The target is a Dabb family protein from Enterobacterales.

Target sequence: MRYIQEYCNTATYFLSYLGRIRFQEPCMIRHILLLKFTSDIKEQQLAAIKEAFIFIQHQIKGIFSVEWGNNISSENKNKGFTHAVTITFYDHKTLSNYLSHPAHNKLKELILDSVEDIIVFDYEVA

Starting minibinder sequence: QMSPAERRRRRRLRLLRRLLRNPRNRRAMLRYLRRNARSSGASRFSADAFDRMIFDILILLLDV

All structures and outcomes here are computed rather than measured, with each effect judged by comparing predicted interfaces.

## Mutant 1

Q: Binder R17, in helix 1, makes no consistent contact with the target. What does R to A at position 17 do?

A: Predicted binding is about the same. The alanine makes no contact either, and binder R11 stops packing against target T38 at no evident cost. The starting design remains the template, the best design so far.

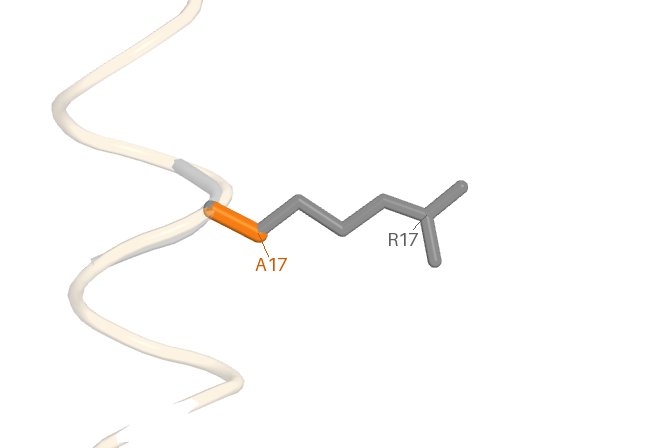
R to A at position 17, with the old side chain gray and the new one orange; target residues, blue in close-ups, are too distant to appear here. Dashes in these pictures mark polar contacts in a single prediction; the discussion ignores those that don't recur across predictions.

## Mutant 2

Q: Binder N25, in helix 2, has no regular target partner. How does N to D at position 25 fare?

A: The mutant is predicted to bind far worse and is dropped. It cannot be placed reliably on the target, and the contacts do not explain why.

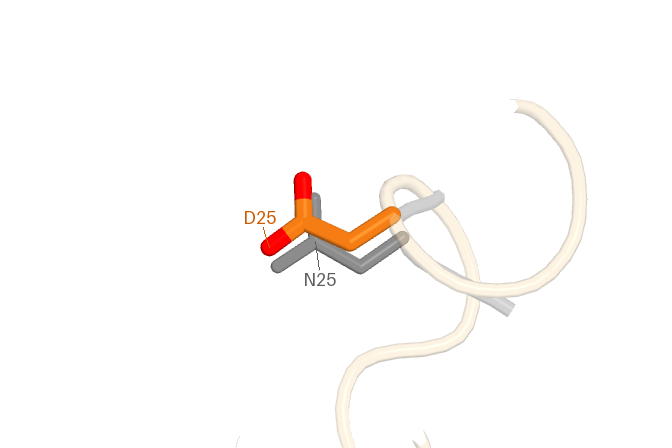
N to D at position 25, overlaid on the template's pose.

## Mutant 3

Q: In helix 3, binder I59 packs against target K108 and E109, and its backbone hydrogen-bonds to K108. What follows from I to P at position 59?

A: The mutation is computed to be unfavorable, so I59 stays. No dependable pose emerges. Proline lacks a backbone NH and may distort the helix where it meets the target.

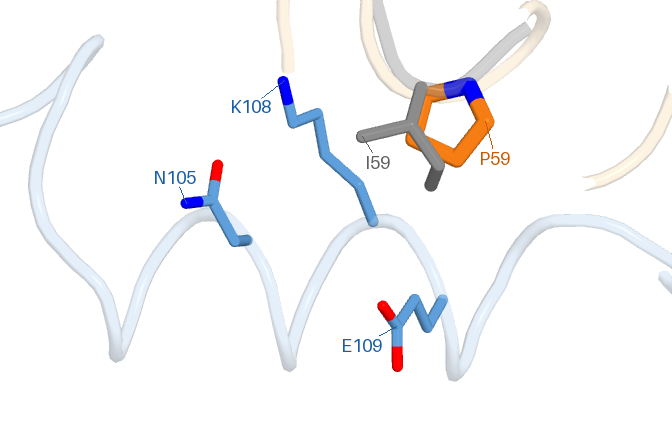
I to P at position 59, with target N105, K108 and E109.

## Mutant 4

Q: Binder A49, in helix 3, has no lasting target contact. Does A to G at position 49 matter?

A: Yes, the mutant is predicted to bind better and becomes the template. Glycine also lacks a target partner, so direct contacts cannot account for the gain.

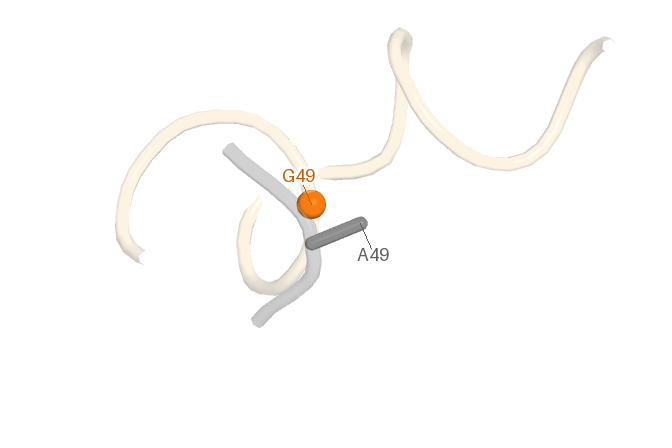
A to G at position 49, with no target residue nearby.

## Mutant 5

Q: Neighboring binder F50 does not engage the target either. What about F to L at position 50?

A: Computed binding hardly changes, and the template is kept. The leucine stays off the interface, while binder V64 adds a contact with target L33.

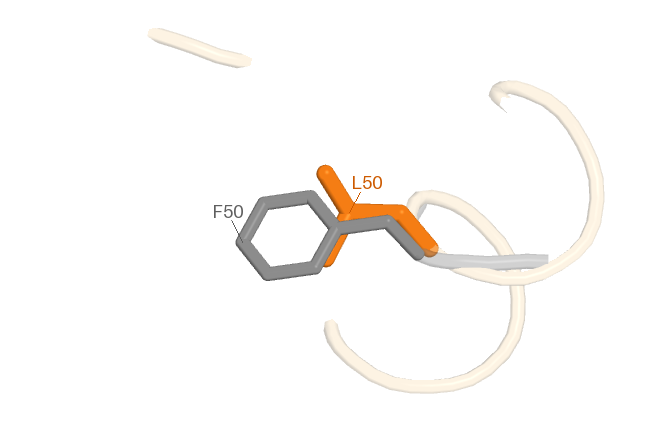
F to L at position 50, away from the target.

## Mutant 6

Q: Binder R18, in helix 1, packs against target E116 and D117, forming a salt bridge with E116 and a hydrogen bond to its backbone. Binder L58, in helix 3, rests on target L112. In the binder's tail, L62 touches target I111 and L112, and its backbone hydrogen-bonds to K108. What comes of combining R to K at position 18, L to I at position 58 and L to M at position 62?

A: The combination is computed to be favorable, and all three enter the template. K18 keeps both polar links to target E116 and touches D117, while I58 still meets L112. M62 keeps the hydrogen bond and packs against target K108 and L112. The backbone of binder V64 gains a hydrogen bond to target H104. These conservative mutations may refine the fit, but none can be credited alone.

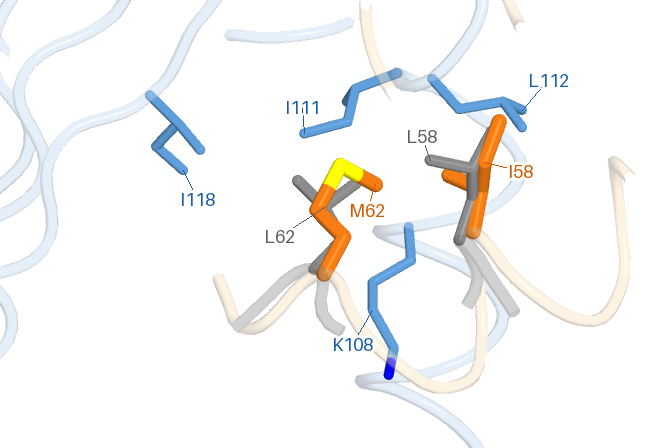
L to M at position 62 and L to I at position 58, with target K108, I111, L112 and I118.

## Mutant 7

Q: Binder I59 still lies against target K108 and E109. What is the effect of I to L at position 59?

A: It is computed to be neutral and is not adopted. Leucine preserves the old contacts, and both it and binder R12 now touch target L112. The site appears to accept either hydrophobic isomer.

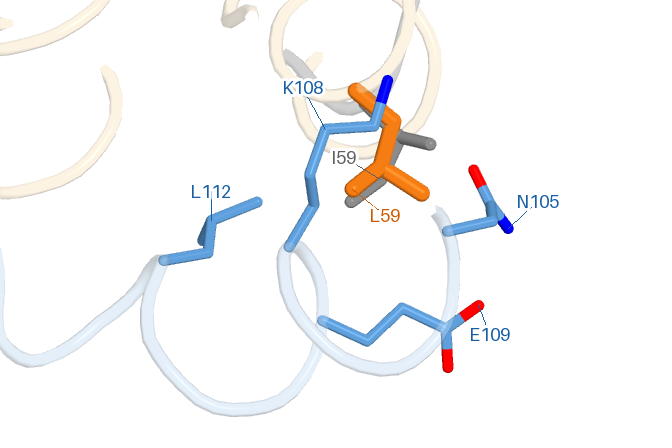
I to L at position 59, with target N105, K108, E109 and L112.

## Mutant 8

Q: Binder L15, in helix 1, grazes target L112, V115, E116 and D117. In helix 3, binder F55 lies against target E109 and L112, and I59 against K108 and E109. What happens with L to A at position 15, F to E at position 55 and I to L at position 59?

A: Predicted binding is far worse, with no reliable pose, and the template stands. Since L59 alone is tolerated, suspicion falls on the other two. Glutamate may repel target E109, and trimming L15 may loosen packing.

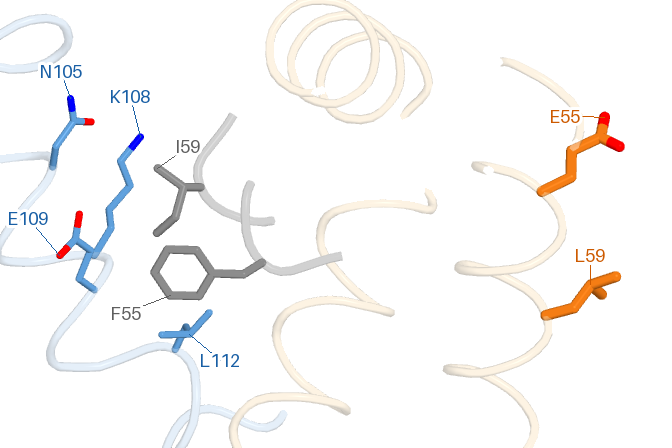
I to L at position 59 and F to E at position 55, overlaid on the template's pose beside target N105, K108, E109 and L112.

## Mutant 9

Q: Binder A37, in helix 2, has no stable target contact. What does A to P at position 37 do?

A: Modelled binding stays level, and A37 is retained. Proline makes no contact here and seems easier to accommodate than at position 59.

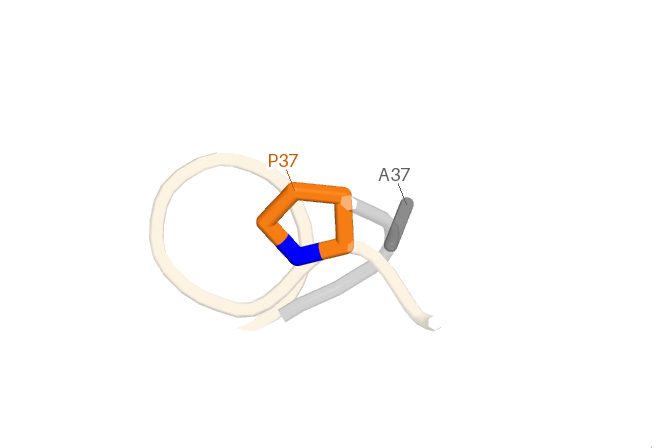
A to P at position 37, with no target residue in range.

## Mutant 10

Q: Binder K18 holds target E116 through a salt bridge and a hydrogen bond, and touches D117. How does K to Y at position 18 compare?

A: This mutant is predicted to bind worse, so lysine stays. Tyrosine lies against both acidic residues but loses both polar links, suggesting that positive charge matters here. Target I118 also trades its contact with binder V64 for one with M62.

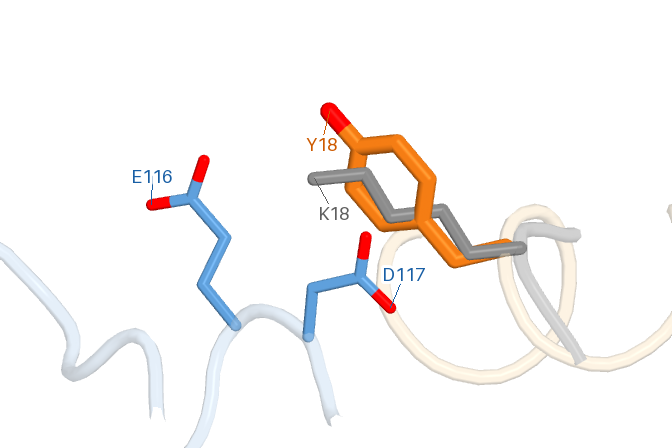
K to Y at position 18, with target E116 and D117.

## Mutant 11

Q: The ring of binder F55 sits against target E109 and L112. What results from F to A at position 55?

A: The mutation is computed to be favorable and joins the template. Alanine only brushes L112, but binder R52 gains a salt bridge with target E109. Binder M62 shifts from target L112 to I111, and V64 loses its hydrogen bond to target H104. Removing the ring plausibly lets a charged partner reach E109.

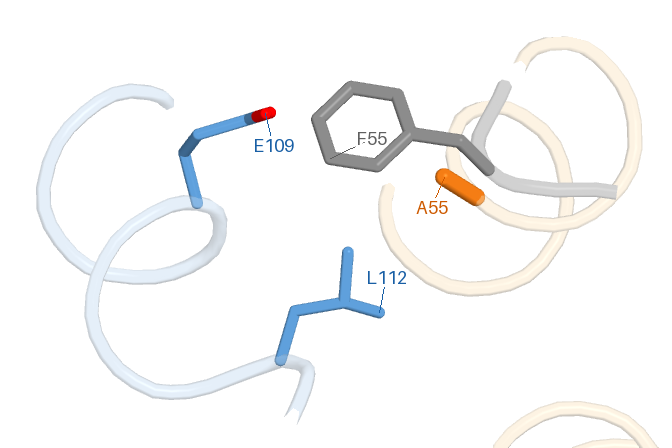
F to A at position 55, with target E109 and L112.

## Mutant 12

Q: Binder F50, I54 and I57, all in helix 3, lack consistent target contacts. What about F to L at position 50, I to L at position 54 and I to V at position 57?

A: Together they are computed to be unfavorable and are discarded. None gains a contact, but binder D56 comes close to target E109. Altered packing within the binder may bring these negative charges together.

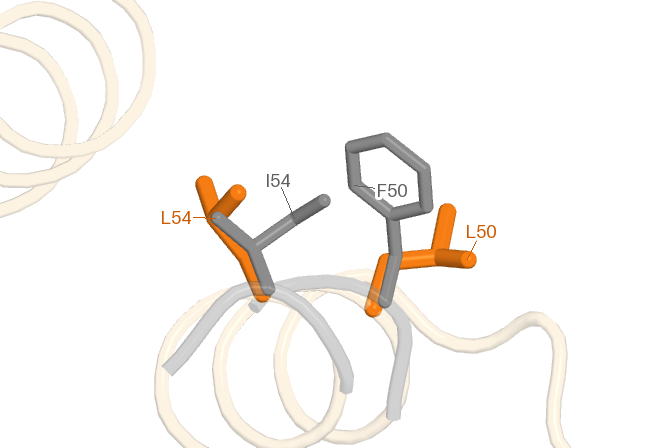
F to L at position 50 and I to L at position 54, away from the target.

## Mutant 13

Q: Q1, at the binder's N-terminus, has no regular target partner. Does Q to G at position 1 matter?

A: Predicted binding is essentially unchanged, so the template stays. Glycine makes no contact either, and this end is probably too remote to contribute.

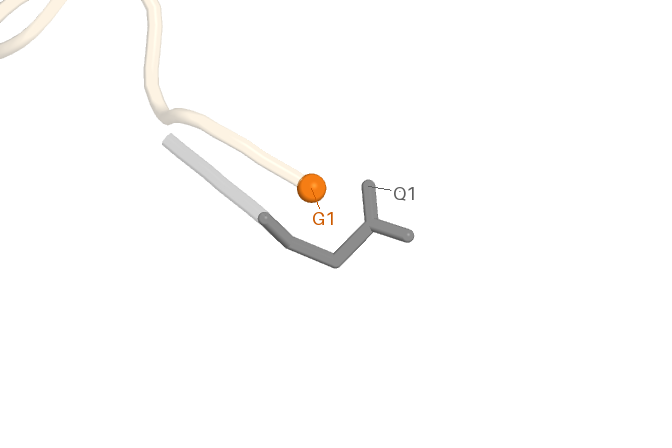
Q to G at position 1, with no target residue nearby.

## Mutant 14

Q: Binder R8, in helix 1, leans against target D113. What follows from R to A at position 8?

A: The mutant is predicted to bind worse, and R8 is kept. Alanine loses the contact, and binder D56 again approaches target E109. A long, positive side chain likely suits D113 even without a salt bridge.

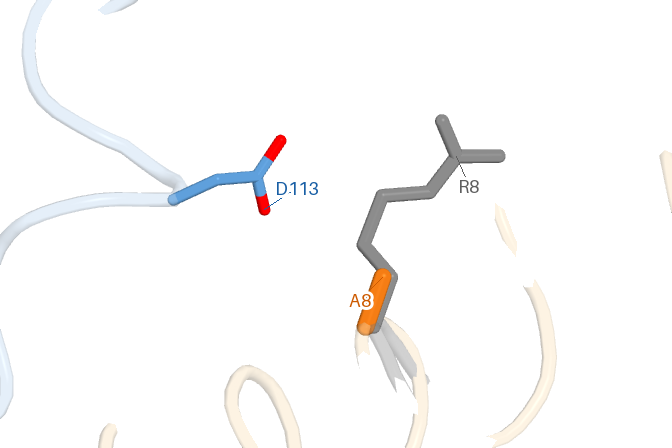
R to A at position 8, with target D113.

## Mutant 15

Q: Binder R21 (helix 1) and R52 (helix 3) form salt bridges with target D117 and E109, respectively, while binder I59 meets K108 and E109. What comes of R to I at position 21, R to Y at position 52 and I to M at position 59?

A: The set is computed to be strongly unfavorable and is dropped. Methionine preserves the contacts at position 59, but I21 and Y52 no longer engage the target. The lost salt bridges are the likely cause, though no mutation is tested alone.

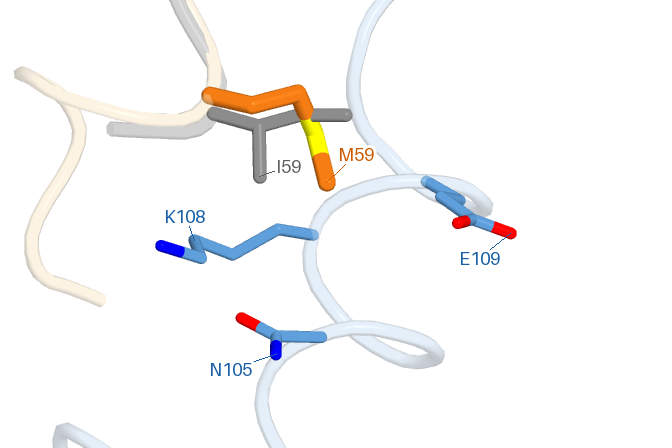
I to M at position 59, with target N105, K108 and E109.

## Mutant 16

Q: Binder L13, in helix 1, makes no lasting target contact. How does L to Q at position 13 fare?

A: It is predicted to bind about equally well and is not carried forward. Glutamine also stays clear of the target, which may explain the tolerance.

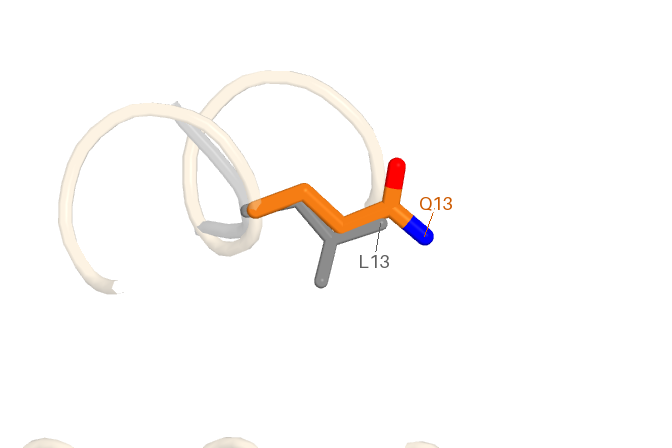
L to Q at position 13, with no target residue in range.

## Mutant 17

Q: Binder L30, in helix 2, sits off the interface. What does L to R at position 30 do?

A: Computed binding is little changed, and the template holds. Arginine finds no target partner, suggesting that extra positive charge alone is not enough.

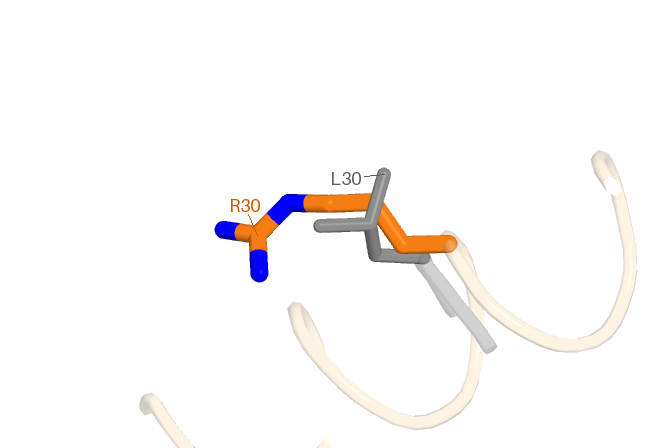
L to R at position 30, away from the target.

## Mutant 18

Q: Binder R12 (helix 1) and R52 form salt bridges with target D113 and E109, respectively, and binder M62 touches K108 and I111. What happens with R to K at position 12, R to H at position 52 and M to A at position 62?

A: The mutant is predicted to bind far worse and is set aside, its pose uncertain. Lysine has less reach, histidine is mostly uncharged and alanine offers little packing, so any of the three could contribute.

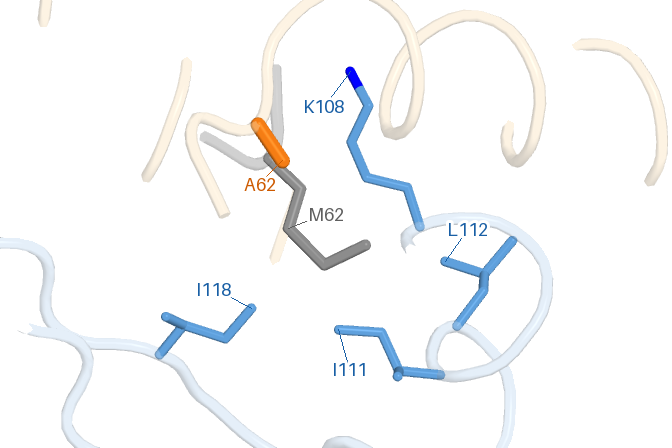
M to A at position 62, with target K108, I111, L112 and I118.

## What the predictions favor

The best design is mutant 11, predicted to bind far better than the start. It carries R to K at position 18, A to G at position 49, F to A at position 55, L to I at position 58 and L to M at position 62.

Final sequence: QMSPAERRRRRRLRLLRKLLRNPRNRRAMLRYLRRNARSSGASRFSADGFDRMIADIIILLMDV

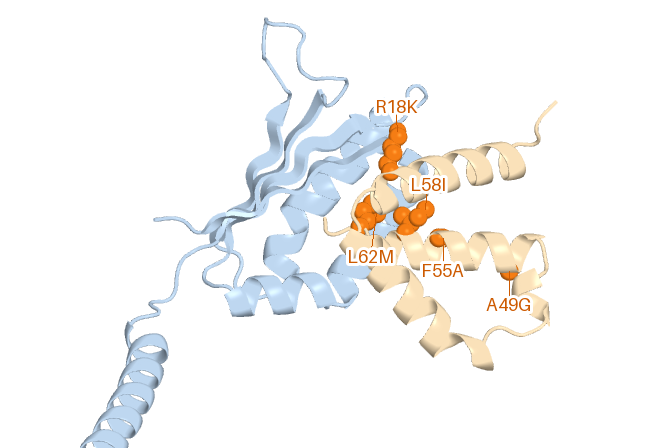
The final complex, with the target pale blue, the binder pale orange and side chains that differ from the start as orange spheres.

The predictions favor long, positive side chains facing the target's acidic residues: binder R8 and R12 at target D113, R11 at D40, K18 at E116, R21 at D117 and R52 at E109.

They also favor nonpolar packing from helix 3 and the tail, with binder I58 on target L112, isoleucine or leucine at position 59 on K108 and E109, and M62 on K108 and I111. Binder V64, never varied, nestles among target L33, F53, L107, I111 and I118, while the tail's backbone hydrogen-bonds to target H31 and Y98. Small residues are preferred at binder positions 49 and 55.

The changes to avoid are proline at position 59, loss of the paired positive charges and, more tentatively, acidic side chains near target E109 or several simultaneous changes to the noncontacting hydrophobic residues of helix 3.